# Mutating a nanobody against a HicB-like antitoxin

The target is a bacterial HicB-like antitoxin domain-containing protein.

Target sequence: MKQRRDIKHFRDLDVYGLAFNLLQLIKGIFMRRKHFPVIVEQDDDGIFIVTCPVFKGCHSYGHTIDEAMENIKEAIGACLDEDITEFDGYTQFVGVRDVEIAV

Starting nanobody, numbered sequentially along the chain: QVQLQESGGGLVQPGGSLRLSCAASGFTSDTGAMSWVRQAPGEGREWVSSILLPIGRTYYADSVKGRFTIARDNVKNTLYLLMDSLKSDDTAVYYCARSKGGASGGGYQYWGQGTQVTVSS

Folding the sequences together gives this model.
């Protein structure tokens, strides 16, 4: 069988293009459900201020937490559509914790 | 017809000051965010500062904190960037940008044409 030095069979299809497209599809399926950290704060007027630190300048607000979270989701989505930030494949967001310190 | 027009750029010496203006028309000024974004030659775009509308909350990139001030004139629907203590690293085209439908963010749906700021001795 094998005097084919590359097991890729030299089909005149763009094998490298097909492999690349398959990798992008798998990444797309996998990456469609990424988690983004959101910092939630409330100011003196009771307004919820939200920030996604993954993107510079990604801030929003709402008069309820649910409204603020919907608004920051929209802002994050817009950031992804305009500028595709290369995500570090070696780290995964797992959560945020607050820590109490006596001052 | 949505328009953003920047003005006020120019040549200035290090340590100098400039005030940029962005005239906004065709928007309501009640929701969203307005931002300054800059781009130096051969570089990507860099977010500089934002103000959330209508609540007036302001944010600054670390590289400009304490030197730049974003402000809005609601009557004229004009956004300002007051730049003090300018450095050569601030040389860039400065764009006014607006996000729609979610207040602020890095996703900018409307852009002005830009105004050149050059800091050179």
């Amino acid at each position: 069988m094998k005097q084919r030095r590359d097991i890729k069979h030299f089909r005149d299809l763009d094998v490298y293009g097909l492999a690349f497209n398959l990798l992008q599809l798998i990444k797309g399926i996998f990456m469609r459900r990424k988690h983004f950290p959101v910092i939630v704060e409330q100011d003196d007027d009771g307004i919820f201020i939200v920030t996604c630190p993954v993107f510079k300048g990604c801030h929003s607000y709402g008069h309820t937490i649910d409204e603020a979270m919907e608004n920051i989701k929209e802002a994050i989505g817009a950031c992804l559509d305009e500028d595709i930030t290369e995500f570090d494949g070696y780290t995964q967001f797992v959560g945020v914790r607050d820590v109490e310190i006596a001052v | 017809q949505v328009q953003l027009q920047e003005s006020g750029g120019g040549l200035v010496q290090p340590g100098g000051s400039l005030r940029l203006s962005c005239a906004a028309s065709g928007f309501t000024s009640d929701t969203g965010a307005m931002s300054w974004v800059r781009q130096a030659p051969g570089e990507g775009r860099e977010w500089v500062s934002s103000i959330l509308l209508p609540i007036g909350r302001t944010y600054y990139a670390d590289s400009v904190k304490g030197r730049f001030t974003i402000a809005r004139d609601n009557v004229k629907n004009t956004l300002y960037l007051l730049m003090d203590s300018l450095k050569s690293d601030d040389t860039a085209v400065y764009y006014c940008a607006r996000s729609k439908g979610g207040a602020s963010g890095g996703g900018y749906q409307y852009w002005g044409q830009g105004t050149q700021v050059t800091v050179s001795s």

All structures and binding changes here come from computational predictions, not from measurements.

## Leu52Lys and Gly101Tyr

With the starting nanobody as the template, Leu52Lys plus Gly101Tyr is predicted to diminish binding sharply. The binder's Leu52, in CDR2, lies against the target strand formed by His59, Ser60 and Tyr61, while Gly101 in CDR3 has no consistent partner. Putting a charge into the leucine's place could be costly, but the mutant cannot be placed reliably on the target, and this pair alone cannot show which mutation is responsible.

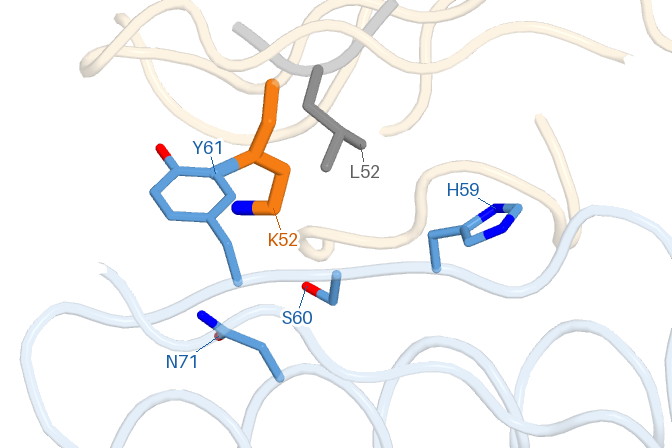
Leu52Lys, with the old side chain in gray, the new one in orange, and target His59, Ser60, Tyr61 and Asn71 in blue. These views use one predicted model apiece and draw its polar contacts as dashes; the description keeps to bonds found in a majority of the models.

## Pro54Val

Pro54Val scores below the template in predicted binding. This CDR2 proline only grazes target Tyr61, and the mutant's binding geometry is uncertain. With so little direct contact to lose, a reasonable inference is that proline's rigid backbone helps hold the loop in shape for its neighbors.

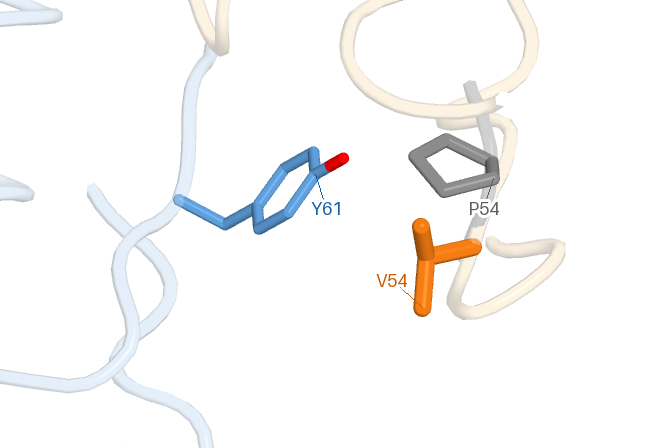
Pro54Val beside target Tyr61.

## Ile55Phe and Gly106Met

Combining Ile55Phe with Gly106Met gives a predicted loss. In the template, CDR2's Ile55 rests against target Tyr61, and CDR3's Gly106 skims target Gly57, Cys58, Cys79 and Glu82. Both mutations add bulk, so either might crowd the interface, though there is no dependable model of the mutant complex to check this against.

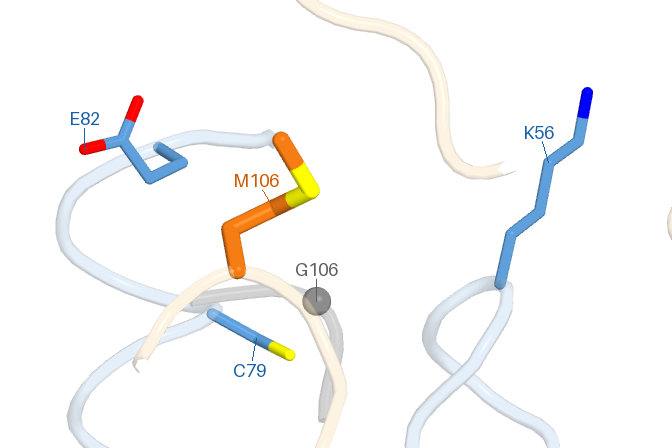
Gly106Met with target Lys56, Cys79 and Glu82.

## Arg57Ser and Gly101Ala

The mutant carrying Arg57Ser and Gly101Ala has about the same predicted affinity as the template, and is not kept. The binder's Arg57, in CDR2, makes only glancing contact with target Asp43 and Ile49, and serine still brushes Ile49. The arginine apparently gains little from having an acidic residue nearby. At binder position 101, alanine finds no stable contact, just like glycine.

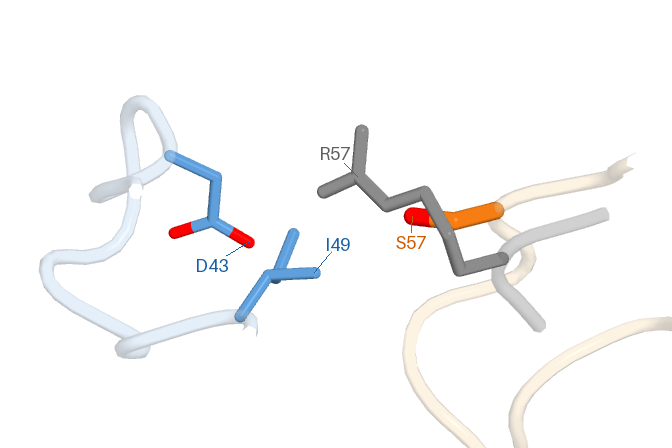
Arg57Ser near target Asp43 and Ile49.

## Arg57Tyr

Arg57Tyr is predicted to boost binding. Where arginine hardly engaged, tyrosine settles against target Asp43 and Ile49 and forms a hydrogen bond to Asp43. Its chemistry seems to suit this mixed patch, offering a flat ring to the nonpolar isoleucine and a polar group to the aspartate. This mutant becomes the template.

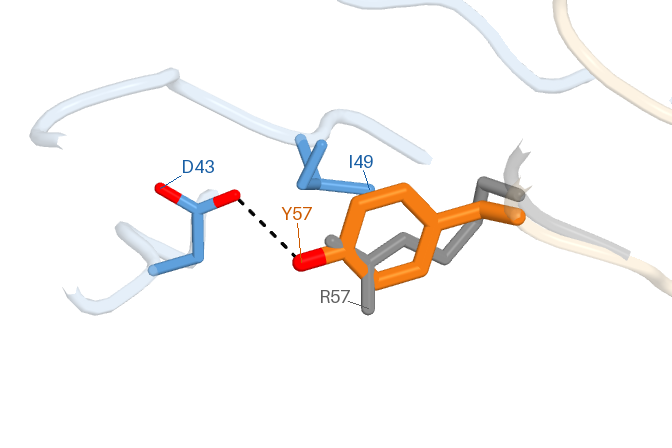
Arg57Tyr with target Asp43 and Ile49.

## Lys100His and Gly101Tyr

Predicted affinity is higher with Lys100His and Gly101Tyr together. Neither lysine nor histidine at binder position 100 holds a contact. Tyr101, however, reaches Asn71, Glu74 and Ala75 on a target helix and makes a backbone hydrogen bond to target Ser60, replacing the one from the binder's Gly102.

The rest of CDR3 changes partners too. Ala103 takes over from Ser104 in pairing backbone to backbone with target His59, and Ser104 trades an earlier hydrogen bond to the target's Gly57 backbone for one between the two main chains. The contacts point toward the tyrosine, but this mutant does not separate the two mutations. Both are carried forward.

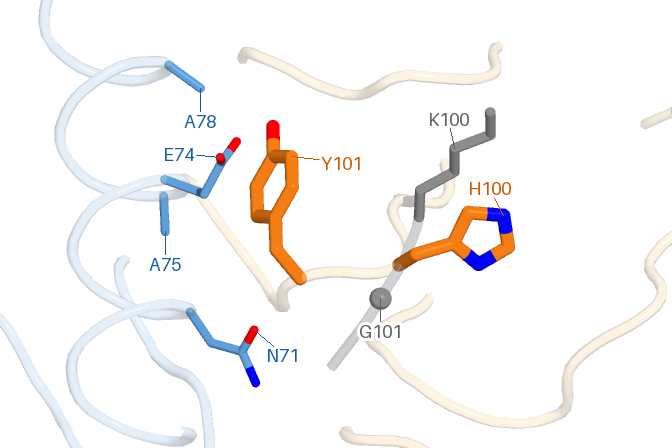
Gly101Tyr and Lys100His with target Asn71, Glu74, Ala75 and Ala78.

## Tyr57Arg and Gly105Tyr

Tyr57Arg paired with Gly105Tyr brings a large predicted loss. The restored arginine forms a salt bridge with target Glu41, but gives up the tyrosine's hold on Asp43 and Ile49. In CDR3, Tyr105 only brushes target Lys56, Gly57 and Cys79, as glycine did. Undoing Arg57Tyr probably explains part of the drop, and a bulky residue at 105 may also strain the loop.

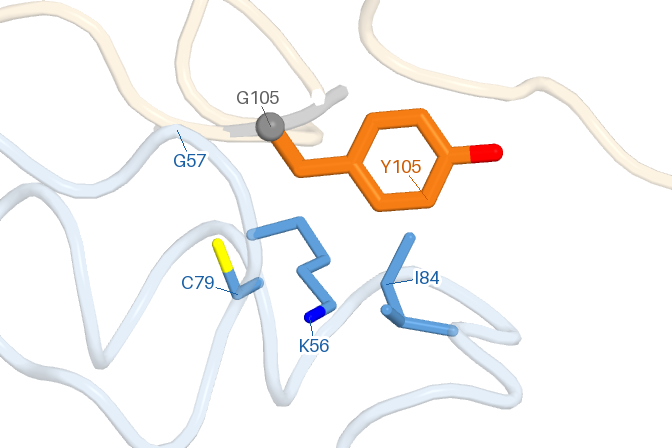
Gly105Tyr among target Lys56, Gly57, Cys79 and Ile84.

## Gly106Ala

Gly106Ala yields a predicted gain. Alanine makes the same marginal contact with target Glu82 as glycine, so its own contacts do not explain the result. Nearby, though, the binder's Ala103 now nestles against target His59. Alanine allows fewer backbone conformations than glycine and may steady CDR3 in its bound shape. The template now carries Arg57Tyr, Lys100His, Gly101Tyr and Gly106Ala.

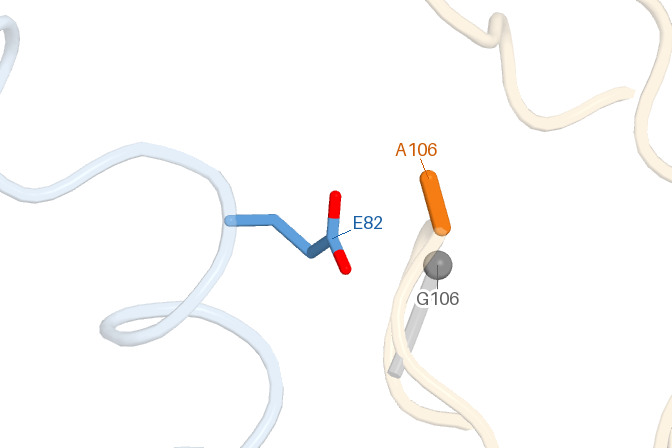
Gly106Ala next to target Glu82.

## Tyr57His

Tyr57His leaves predicted binding essentially unchanged. Histidine keeps the hydrogen bond to target Asp43 and the close contact with Asp43 and Ile49, suggesting that either polar ring can fill this role. The binder's His100 also picks up a hydrogen bond to target Glu74, with no evident net benefit. The template keeps tyrosine.

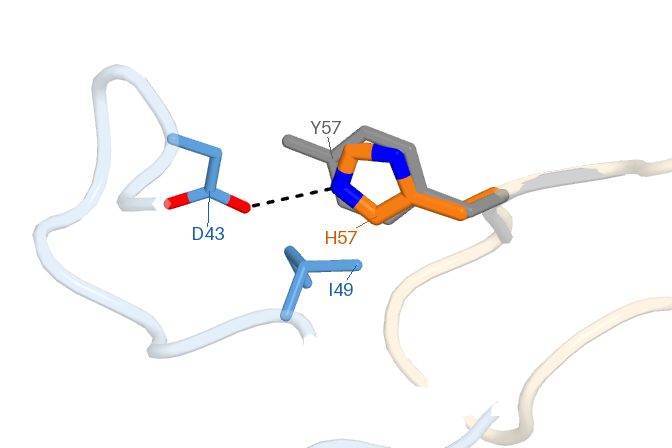
Tyr57His alongside target Asp43 and Ile49.

## Leu52Thr

With Leu52Thr, predicted affinity is much lower. Leucine spans target His59, Ser60 and Tyr61, whereas the threonine mutant has no reliably modelled binding position. Threonine is shorter, more polar and branched next to the backbone, so it plausibly cannot cover the same stretch of strand.

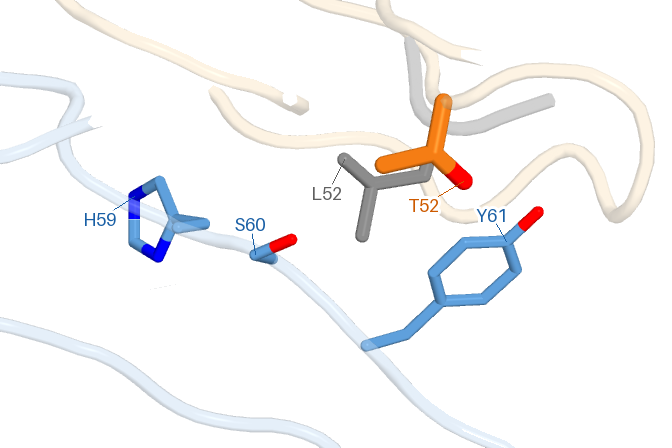
Leu52Thr with target His59, Ser60 and Tyr61.

## Leu52Asn

Leu52Asn scores far below the template in predicted binding. Asparagine retains contact with target Tyr61 but lets go of His59 and Ser60. In CDR3, Ala106 gains contact with target Cys79 and Glu82, while Ser104 loses it with target Ala75. Because asparagine roughly resembles leucine in outline, the result suggests that a nonpolar surface matters at position 52.

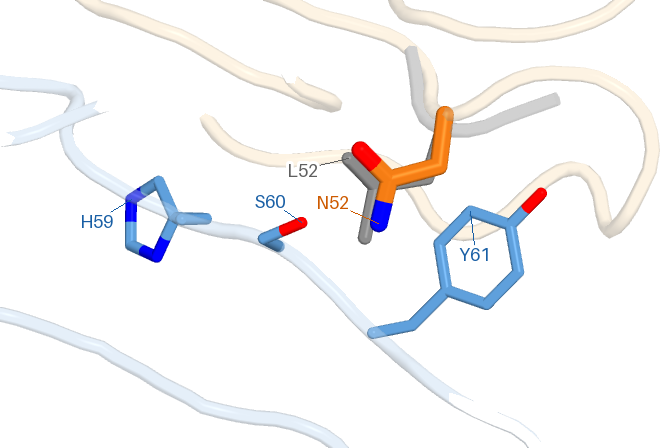
Leu52Asn facing target His59, Ser60 and Tyr61.

## Tyr59Leu

A steep predicted loss follows from Tyr59Leu in the binder's CDR2. Both side chains lie against the target's His59, but in the mutant the binder's Tyr57 loses its hydrogen bond and close contact with target Asp43. The ring at binder position 59 may therefore do two jobs: presenting a broad face to the histidine and helping to position Tyr57.

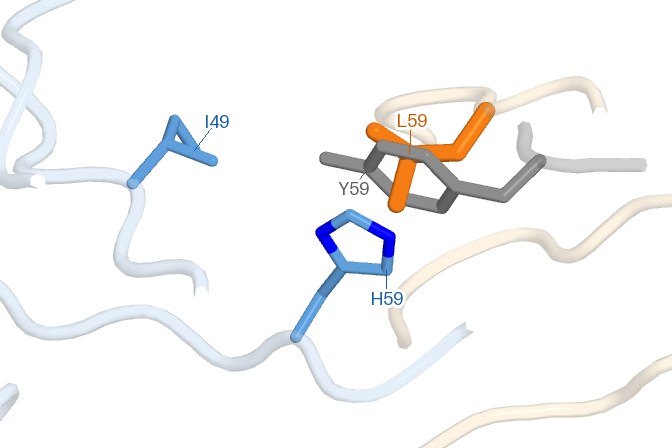
Tyr59Leu in the binder, with target Ile49 and His59.

## Ser104Gly

Ser104Gly is predicted to be roughly neutral. The binder's serine pairs its backbone with target Gly57 and leans on Ala75, while glycine makes only light contact with target Gly57, Ala75, Ala78 and Cys79. The contacts do not explain why this loosening is tolerated, but the serine side chain appears dispensable. Ser104 stays in the template.

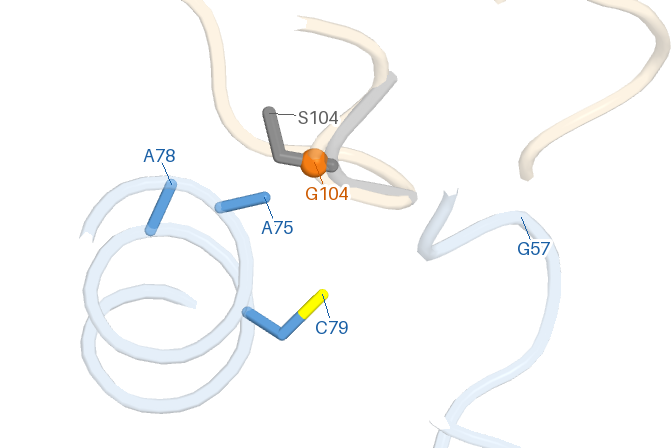
Ser104Gly amid target Gly57, Ala75, Ala78 and Cys79.

## Ala103Asp

Ala103Asp is predicted to diminish binding severely. Alanine fits against target His59 and pairs with its backbone, whereas aspartate is left with a faint contact to target Glu74 as the nanobody shifts position. The binder's Tyr101 now rests against target Ser60, but loses its backbone hydrogen bond there and its contacts with Glu74 and Ala75. A larger, negatively charged side chain probably fits poorly so close to the strand, and repulsion from Glu74 may add to the cost.

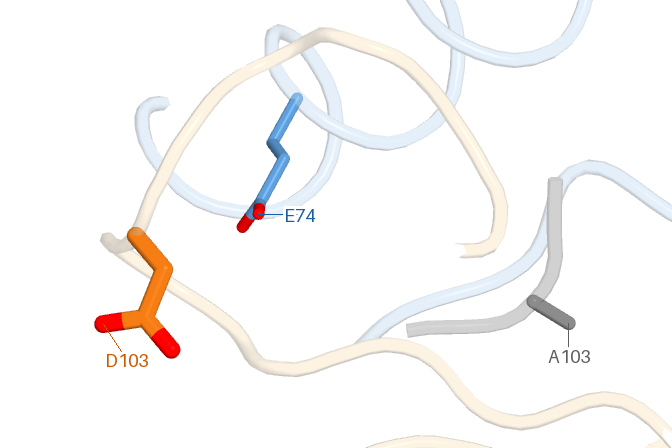
Ala103Asp with target Glu74, the old binder overlaid on the mutant's pose.

## Tyr101Gly

The reversion Tyr101Gly causes a large predicted loss. In this template, Tyr101 lies along target Glu74, Ala75 and Ala78 and makes its backbone hydrogen bond to Ser60. Glycine keeps none of this. The effect spreads along CDR3, with Ala103 releasing target His59 and Ser104 losing its backbone pairing with target Gly57.

Because His100 is still present, this mutant isolates the tyrosine's importance. Its ring likely anchors the loop on the helix so that the following residues line up with the target's backbone.

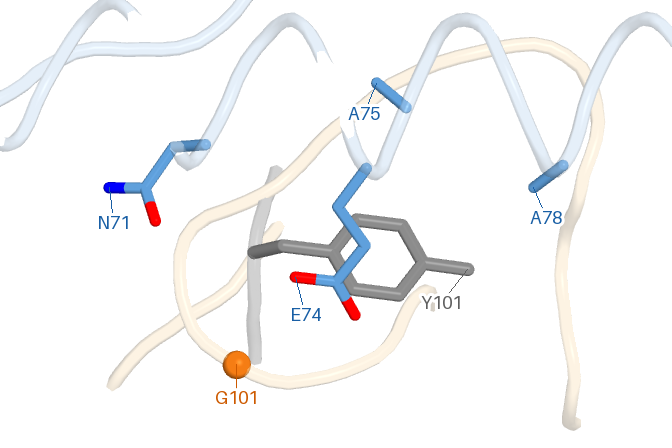
Tyr101Gly with target Asn71, Glu74, Ala75 and Ala78.

## Leu52Ile

For Leu52Ile, predicted affinity is far lower than the template's. Isoleucine still meets target His59 and Tyr61 but no longer Ser60, a modest change in contacts for so large an effect. The two side chains have the same size and similar hydrophobicity, so shape seems to matter as well. Branching next to the backbone, as threonine also does, may spoil the fit.

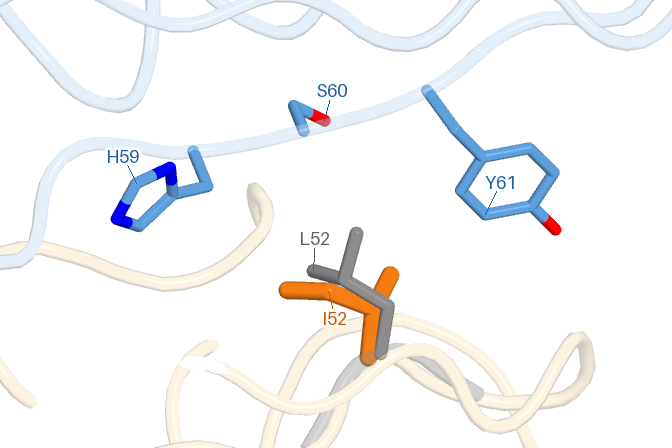
Leu52Ile beside target His59, Ser60 and Tyr61.

## Leu52Glu and Gly102Leu

Together, Leu52Glu and Gly102Leu produce a heavy predicted loss. In the template, Leu52 covers target His59, Ser60 and Tyr61, and CDR3's Gly102 just reaches His59 and Ser60. The mutant's placement is too uncertain to read contacts from. Losing leucine could be enough, judging by the single mutants, so the effect of Gly102Leu remains unknown.

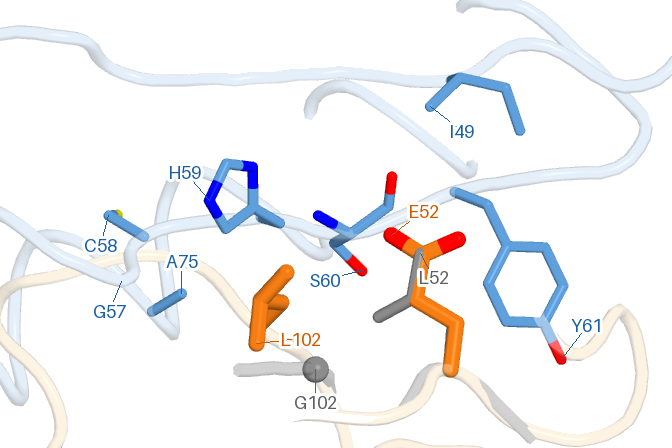
Leu52Glu and Gly102Leu overlaid on the template's pose, with target Ile49, Gly57 through Tyr61, and Ala75.

## Leu53Glu and Tyr101Asp

The mutant with Leu53Glu and Tyr101Asp scores far below the template in predicted binding. Glu53 in CDR2 preserves leucine's backbone hydrogen bond to target Tyr61. Asp101 loses the tyrosine's contacts with target Ser60 and the helix, and the binder's Ala103 and Ser104 again lose their backbone partners. The resemblance to Tyr101Gly suggests that the missing ring is the main cause, although a cost from Leu53Glu cannot be excluded.

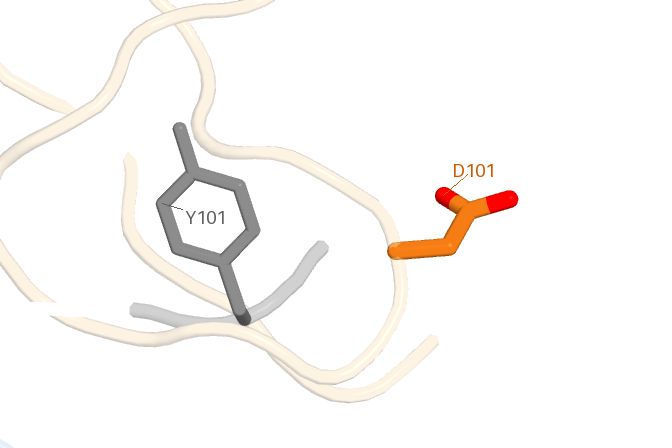
Tyr101Asp, with the old binder overlaid on the mutant's pose and no target residue near enough to draw.

## The resulting design and what the target wants

The best design overall carries Arg57Tyr, Lys100His, Gly101Tyr and Gly106Ala. Its predicted binding is far better than the starting nanobody's, and its interface is modelled with confidence.

Final sequence: QVQLQESGGGLVQPGGSLRLSCAASGFTSDTGAMSWVRQAPGEGREWVSSILLPIGYTYYADSVKGRFTIARDNVKNTLYLLMDSLKSDDTAVYYCARSHYGASGAGYQYWGQGTQVTVSS

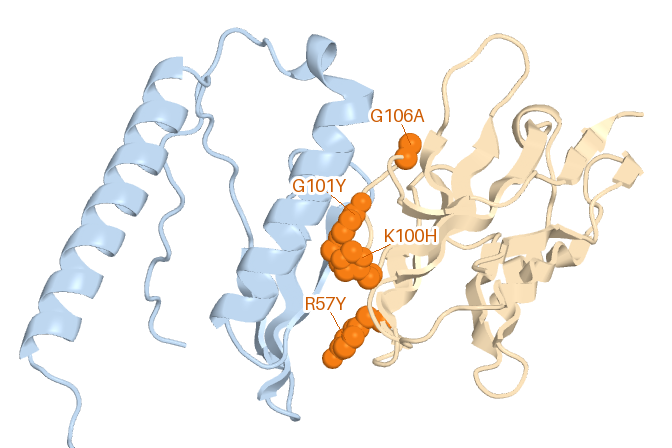
The final complex, with the target in pale blue, the binder in pale orange and the side chains that differ from the start as orange spheres.

The predictions favor a binder that grips the target's Gly57 to Tyr61 segment through backbone hydrogen bonds. In the final model, binder Leu53 bonds to target Tyr61, Tyr101 to Ser60, Ala103 to His59, and both Ser104 and Gly105 to Gly57. Alongside them, the binder's framework Trp47 lies against target Lys56 and Gly57, and its Ile55 against target Ile47 and Tyr61.

In CDR2, the predictions favor leucine specifically at 52, where even isoleucine falls well short. They also favor proline over valine at 54 and tyrosine over leucine at 59. Position 57 is best served by a ring that can hydrogen bond to target Asp43 while covering Ile49, either tyrosine or histidine.

In CDR3, they favor tyrosine at 101 against the target helix, followed by small residues: alanine at 103, serine or glycine at 104, and alanine at 106. His100 has no separately demonstrated benefit.

The changes to avoid, by these predictions, are replacing Leu52, removing the ring at binder position 59 or 101, and putting aspartate at 103. Bulky residues at 55, 102, 105 and 106 also call for caution, although each was tried only alongside another mutation.